The binder, a nanobody, covers a patch of β-strands on a PilZ domain-containing protein from Halobacillus, along with neighboring loops and part of a helix. This surface mixes nonpolar side chains with histidines and charged groups. All the structures and binding outcomes here come from computation, and none has been measured.

Target sequence: MRYKRHETLRYKFKDPLPASFKIIKIDDHAVDTTQGHGHIINMSPGGLRLAINLKLPAKQKVQLFVETTILNHSLHFISDVVWTKPVGSTQHYGLIFIDDHHEEIMKILKEYHKKQQSNFLLG

Starting nanobody: QVQLQESGGGLVQAGGSLRLSCAASGRLSRNAVVGWFRQAPGKEREFVAAIILIVDSTKYVDSVKGRFTISRDNSKNTVYLEMNSLKPEDTAVYYCGANQRIPVTDNRWGEMKYWGQGTQVTVSS

Modelled complex:
């Protein structure tokens, strides 16, 4: 099971997070690609949903390097693409992180949520 | 296992340049991160620069931006720190550190798994 404990927390960002990505592997072959840009729609300790304009190869196993900033910290993920969905003029991709960073990501998401509540109350 | 060895340190006048090398014995993962850190006498070791090998993404502490450049050779077994416009405050022992996997956040880069022995850089006024 891919998301047992980690699927109990999935944070949808009020304003999707700016992110950069690179395709780093297609099937079993490492590749060197240019950097792309997109937005993270939501995140859990085990994965994220990435919105980008680029159509990734549909019949191949694609691995992405994804970078974003949360609370002034750069976060870096190596992820496998597990699904795709067209949404308007963009593509959304479901990504699963290849490494287990559950506790660290959960801590960051809880801290981010708490600060969003404080900013909302202060107005 | 990976062993790291720094070289290229020395004495230089303010405004001068040095290039440090970090040679890895053993294989670094393509997902590795390699960084430079420095420790002045009586101070804690501080982050200087890092490179994420899979994407050649670089990060720097603000005090060295525009003066220092981290890079790697084509084999990815040697990482360099080119230090220009050196100041007396850059005087420290410089350490190379590495992880075989990228930490999720950059605030954990001081928790490298492998460390070199350090090389002294002294910048005279």
């Amino acid at each position: 099971m891919r998301y047992k404990r980690h699927e109990t927390l999935r944070y949808k960002f009020k304003d999707p997070l700016p992110a950069s990505f690179k395709i780093i592997k297609i099937d079993d072959h490492a590749v060197d690609t240019t950097q792309g840009h997109g937005h993270i729609i939501n995140m859990s300790p085990g994965g994220l949903r990435l919105a980008i304009n680029l159509k990734l190869p549909a019949k191949q196993k694609v691995q992405l390097f994804v970078e974003t900033t949360i609370l002034n910290h750069s976060l870096h993920f190596i992820s496998d693409v597990v699904w795709t969905k067209p949404v308007g003029s963009t593509q959304h991709y479901g990504l699963i992180f290849i490494d287990d960073h559950h506790e660290e990501i959960m801590k960051i998401l809880k801290e981010y949520h708490k600060k969003q509540q404080s900013n909302f109350l202060l107005g | 296992q990976v062993q790291l060895q720094e070289s290229g340190g020395g004495l230089v006048q303010a405004g001068g340049s040095l290039r440090l090398s970090c040679a890895a014995s053993g294989r670094l993962s393509r997902n590795a991160v390699v960084g430079w850190f420095r420790q002045a006498p009586g101070k804690e070791r501080e982050f200087v620069a890092a490179i994420i090998l899979i994407v050649d993404s670089t990060k720097y502490v603000d005090s060295v931006k525009g003066r220092f450049t981290i890079s790697r050779d084509n084999s990815k077994n040697t990482v360099y720190l080119e230090m220009n416009s050196l100041k007396p405050e850059d005087t420290a022992v410089y350490y190379c550190g590495a992880n075989q996997r990228i930490p999720v956040t950059d605030n954990r880069w001081g928790e490298m798994k492998y460390w070199g022995q350090g090389t002294q850089v002294t910048v005279s006024s």

Residues are numbered sequentially along each chain, not by an antibody scheme. At the start, the binder's CDR1 reaches target I24, A30 and I78, and CDR2 lies over target F65. CDR3 runs along the target strand around S74 to H76 and reaches the helix at target E104. Each round makes one or more swaps in the binder and compares the result with the reference, the best design up to that point.

## Round 1: K59Q

The K59Q variant is predicted to be less able to bind the target. In CDR2, K59 forms a salt bridge with target E67, whereas glutamine only grazes target E67, S74 and H76. Glutamine is polar but uncharged, so the likely cost is leaving that carboxylate without a positive partner. The starting design remains the reference.

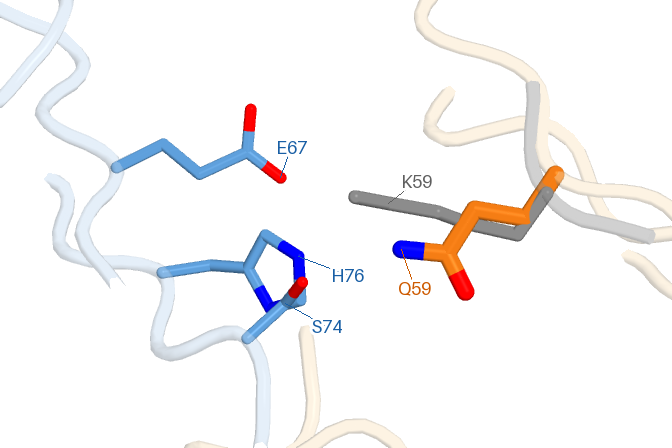
K59Q beside target E67, S74 and H76, with the old side chain in gray, the new one in orange and target residues in blue. These views use one predicted model apiece and draw its polar contacts as dashes; the text goes by what most predictions agree on, which may be fewer bonds.

## Round 2: R30L and R108L

Together, R30L and R108L weaken predicted binding. In CDR1, R30 hydrogen-bonds to the backbone of target I24 and rests against target A30, while leucine finds no lasting partner. In CDR3, L108 still touches target E104 but cannot keep the arginine's salt bridge. Polar links to target K22, D99 and E104 also disappear elsewhere. The loss cannot be assigned to either swap, and neither is kept.

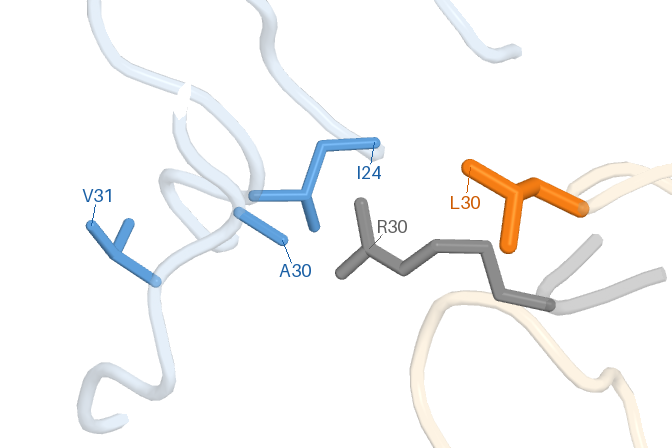
R30L with target I24, A30 and V31.

## Round 3: V55T

The short version for V55T: likely little change in binding. Threonine resembles valine in shape and keeps this CDR2 position against target F65, though the packing and backbone hydrogen bond with target K22 go. Nearby, binder I54 shifts from target I24 to F65, and binder I52 and I102 leave F65. A small branched residue seems sufficient here, and the reference keeps V55.

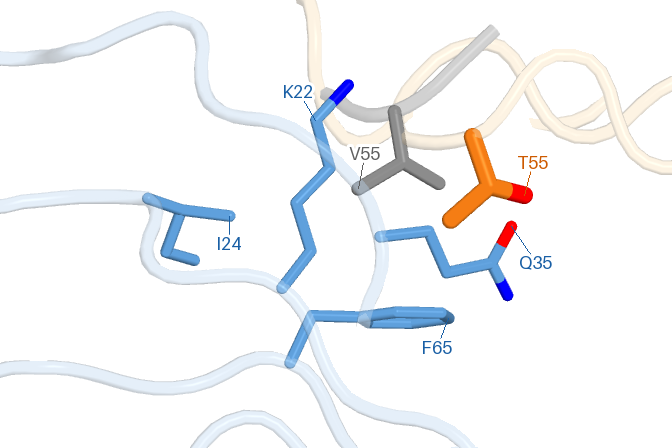
V55T with target K22, I24, Q35 and F65.

## Round 4: N107K and R108G

The variant with N107K and R108G is expected to bind about as well as the reference. In CDR3, K107 lies against target H73 as the asparagine did. Glycine gives up the salt bridge to target E104, and binder T105 loses touch with target L75. That bridge may be dispensable, although the new lysine could be masking its loss. Neither swap carries forward.

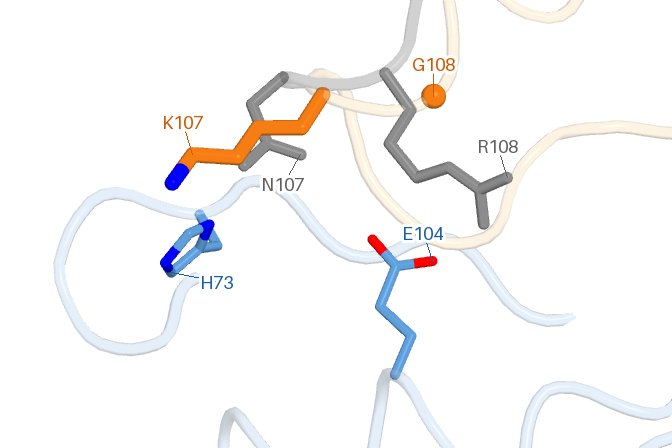
N107K and R108G with target H73 and E104.

## Round 5: I54F and R108V

Combining I54F with R108V sharply weakens predicted binding. Binder I54 normally sits against target I24, and R108 pairs with target E104, but the variant cannot be placed reliably on the target. Since round 4 tolerates losing R108, suspicion falls on the bulky ring at 54, though a branched valine at 108 may bring its own problems. Both are discarded.

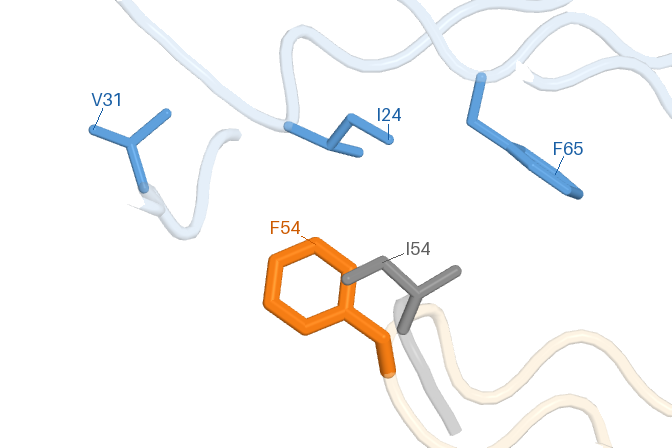
I54F with target I24, V31 and F65.

## Round 6: V55R

For V55R, the forecast is much worse binding. Valine fits against target K22 and F65, and with arginine no dependable bound arrangement emerges. A long, positive side chain may crowd this spot or be repelled by target K22. Either reading agrees with the tolerance for small, neutral threonine. V55 stays.

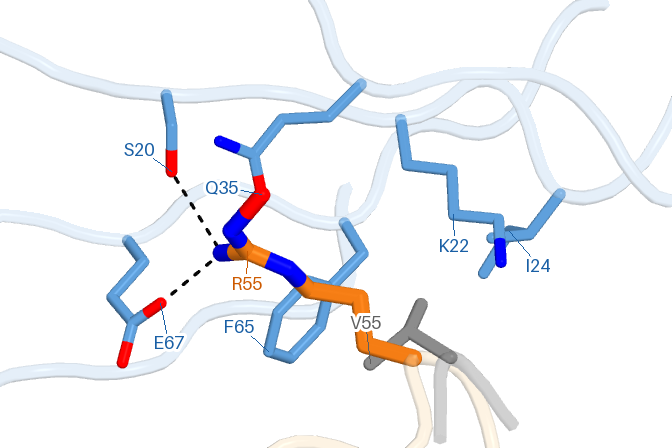
V55R with target S20, K22, I24, Q35, F65 and E67.

## Round 7: S57R and N107S

With S57R and N107S, the binder is predicted to be better able to bind the target. In CDR2, S57 hardly reaches target E67, but arginine forms a salt bridge with it and hydrogen-bonds to target Q35. Binder K59 gives up its own bridge to E67, and V55 loses its backbone bond to target K22. S107 only brushes target H73.

The new contacts point to the arginine, although the swaps are not separated here. Both enter the reference.

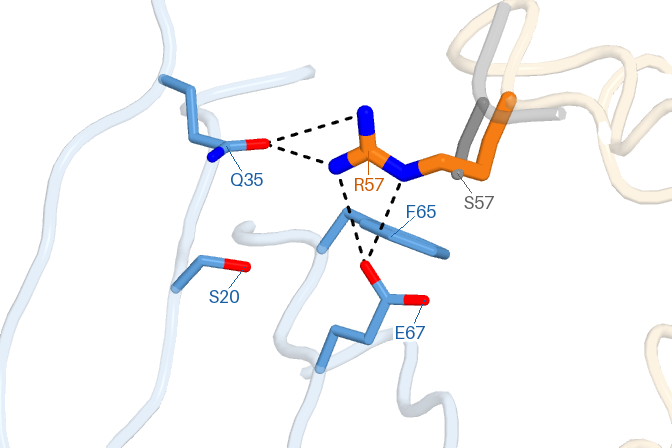
S57R with target S20, Q35, F65 and E67.

## Round 8: K59Y

K59Y leaves predicted binding essentially unchanged. In this reference, K59 hydrogen-bonds to target S74. Tyrosine instead bonds to target E67 and H76 and leans on the histidine, while binder R57 loses its bond to target Q35. Removing the lysine probably costs less than in round 1 because R57 now supplies the charge for E67. The reference retains K59.

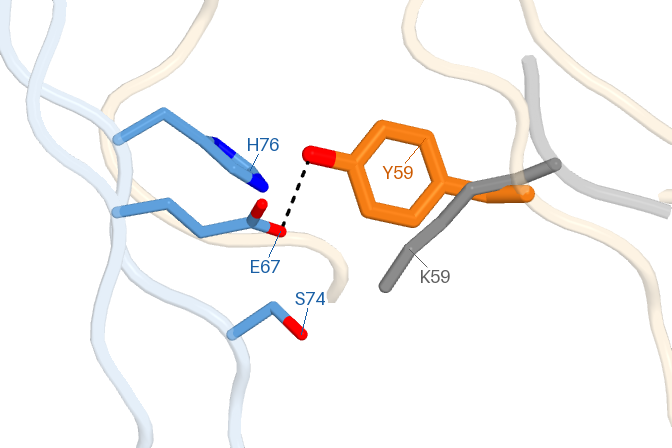
K59Y with target E67, S74 and H76.

## Round 9: I52L and R57Y

The short version for I52L with R57Y: likely much worse binding. In CDR2, I52 touches target F65 and H76, while leucine keeps only F65. Y57 hydrogen-bonds to target E67 and lies against it and H76, but the salt bridge and the bond to target Q35 are gone. Lost charge pairing is a plausible cause, with the leucine's share unknown. Neither swap is retained.

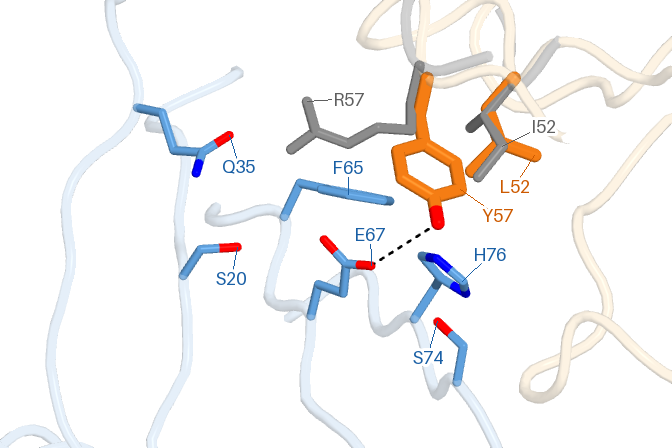
R57Y and I52L with target S20, Q35, F65, E67, S74 and H76.

## Round 10: I52F and I102Y

The variant carrying I52F and I102Y is expected to be about as able to bind as the reference. F52 keeps target F65 and trades H76 for I78. In CDR3, Y102 leaves target F65 and H76, stays against I78, and hydrogen-bonds to target H101 and the I78 backbone. This region appears to accommodate the two rings, with new contacts perhaps just offsetting old ones. Both isoleucines stay.

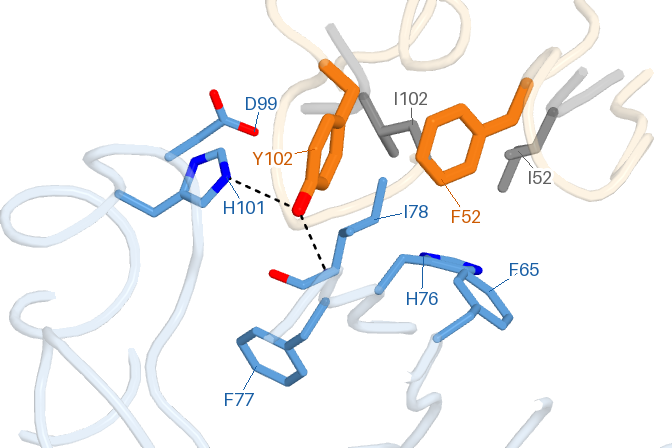
I102Y and I52F with target F65, H76, F77, I78, D99 and H101.

## Round 11: R101F

R101F weakens binding in the prediction. This CDR3 arginine forms a salt bridge with target D99, which phenylalanine scarcely contacts. A nonpolar ring offers little to a carboxylate, and a new backbone bond from binder T105 to target E104 apparently fails to compensate. R101 is kept.

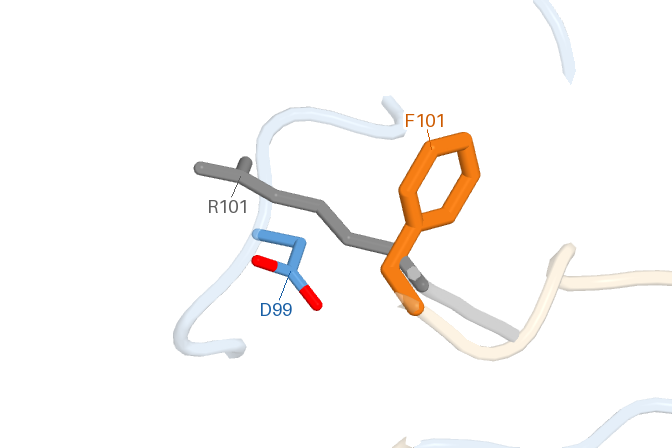
R101F with target D99.

## Round 12: T105S

For T105S, the likely result is better binding. This CDR3 threonine hydrogen-bonds to target E104, and serine does so through its backbone. Binder V104 gains a further backbone bond to target H76 and S107 settles against target H73, while I102 leaves target I78. Removing a methyl group may let the loop seat more closely along the strand. S105 joins the reference.

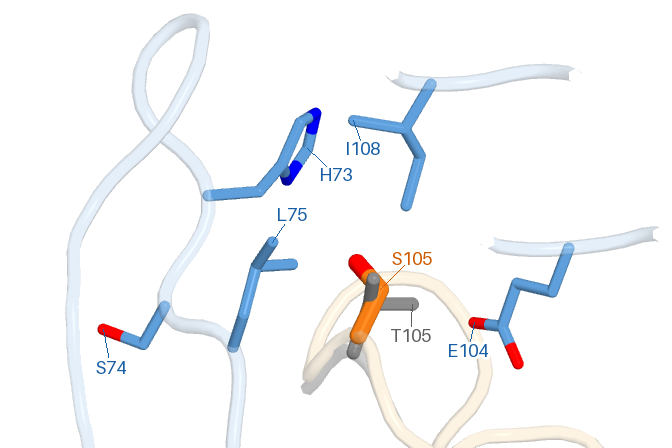
T105S with target H73, S74, L75, E104 and I108.

## Round 13: V104N and W109Q

The V104N and W109Q variant is predicted to be far less able to bind. In the reference, binder V104 nestles among target L75, F77, H101, E104 and I105 and pairs its backbone with target H76. Binder W109 covers that histidine. The variant has no trustworthy placement on the target. Polar amides probably suit these packing roles poorly, though either swap could dominate. Both are dropped.

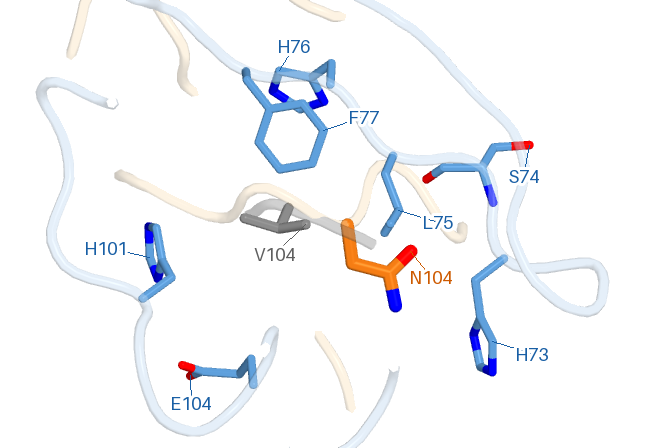
V104N with target H73, S74, L75, H76, F77, H101 and E104.

## Round 14: R57S and S105T

Restoring two starting residues with R57S and S105T greatly weakens predicted binding. S57 holds on to neither target E67 nor Q35. T105 loses the backbone bond to target E104, while binder V104 and S107 slip away from target L75 and H73. This variant is the starting design plus N107S, which suggests that S107 does not account for the earlier gains by itself. The reference stands.

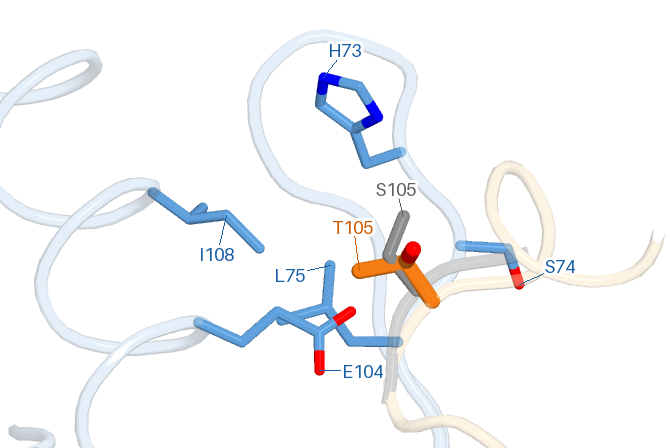
S105T with target H73, S74, L75, E104 and I108.

## Round 15: R57Y

The short version for R57Y on its own: likely much worse binding. Tyrosine again hydrogen-bonds to target E67 and rests against it, without the salt bridge or the bond to target Q35. Binder V104 also loses a backbone bond to target H76. This swap alone could explain round 9, and it suggests that a neutral hydrogen bond cannot replace the charge at 57. R57 remains.

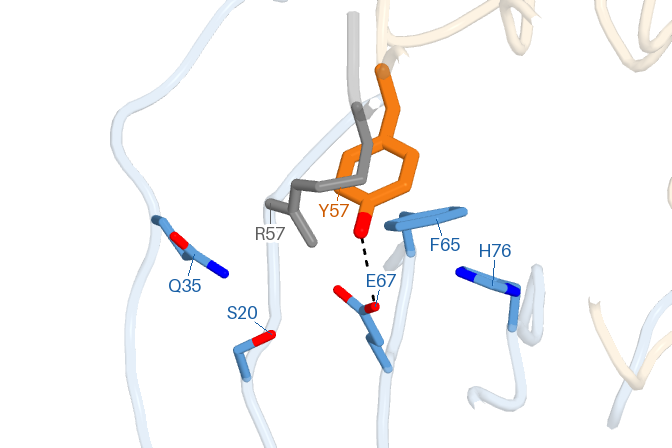
R57Y with target S20, Q35, F65, E67 and H76.

## Round 16: I54V and W109F

The variant with I54V and W109F is expected to bind the target better. Both side chains shrink, stay nonpolar and keep their partners, V54 against target I24 and F109 against target H76. Binder K59 regains its salt bridge to target E67 and now also touches and hydrogen-bonds to H76. Less bulk may allow a closer fit, but neither swap can be credited alone. Both pass into the reference.

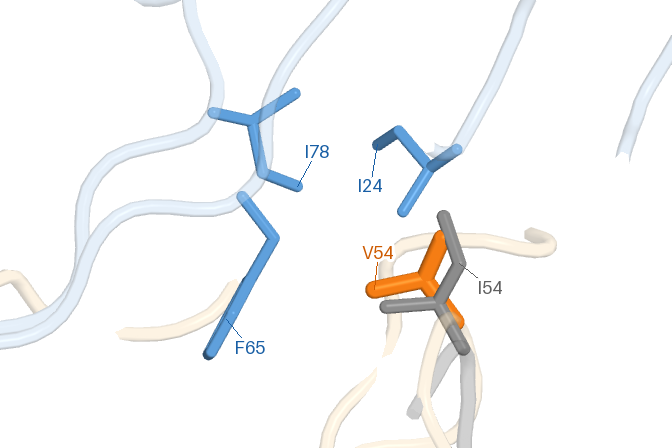
I54V with target I24, F65 and I78.

## Round 17: D106N and F109D

D106N together with F109D strongly weakens predicted binding. In CDR3, D106 hydrogen-bonds to target H73 and pairs with the backbone of target S74, whereas asparagine makes only glancing contact with S74 and H76. D109 loses the ring's hold on H76, and binder K59 loses its links to target E67, S74 and H76. The aspartate might draw K59 away, but the two effects cannot be separated. Neither swap is kept.

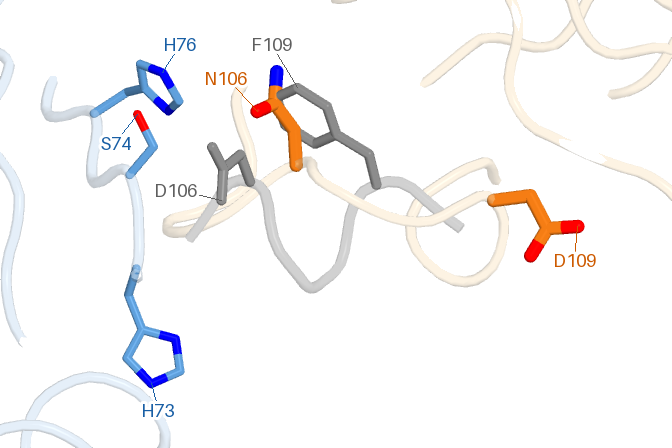
D106N and F109D with target H73, S74 and H76.

## What this target wants

The best design overall is the one from round 16, carrying I54V, S57R, T105S, N107S and W109F. It is predicted to bind far better than the start, and its interface is modelled with confidence.

Final nanobody: QVQLQESGGGLVQAGGSLRLSCAASGRLSRNAVVGWFRQAPGKEREFVAAIILVVDRTKYVDSVKGRFTISRDNSKNTVYLEMNSLKPEDTAVYYCGANQRIPVSDSRFGEMKYWGQGTQVTVSS

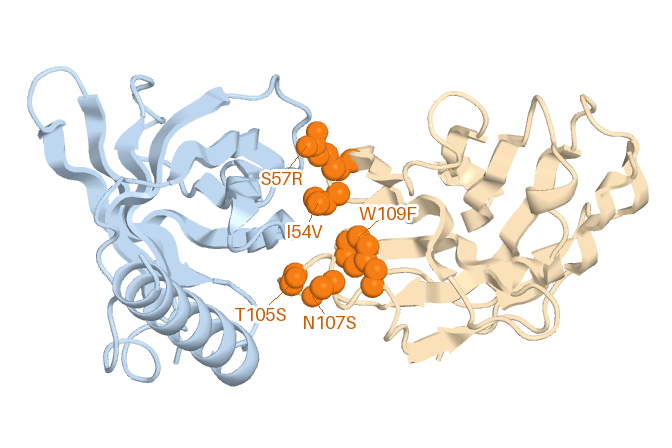
The whole final complex, with the target in pale blue, the binder in pale orange and the side chains that differ from the start as orange spheres.

The predictions favor positive partners for target E67 and D99: arginine at binder position 57, supported by lysine at 59, and arginine at 101. Binder R108 also bridges to target E104, but the case for it is weaker.

They also favor a CDR3 that lies closely along the target strand from H73 to H76. Binder V104 and D106 supply backbone pairing, with the valine set among target L75, F77 and I105. Serine is preferred to threonine at binder 105, and an aromatic ring at 109 covers target H76. In CDR2, compact nonpolar residues at 54 and 55 suit target I24 and F65, while binder 52 and 102 tolerate aromatic rings when changed together.

The predictions argue against removing the charge at binder 57 or 101, removing it at 59 when E67 has no other positive partner, and putting arginine at 55. On the evidence of paired swaps only, they also discourage a large ring at 54, polar replacements at 104 and 109, and the loss of R30 or D106.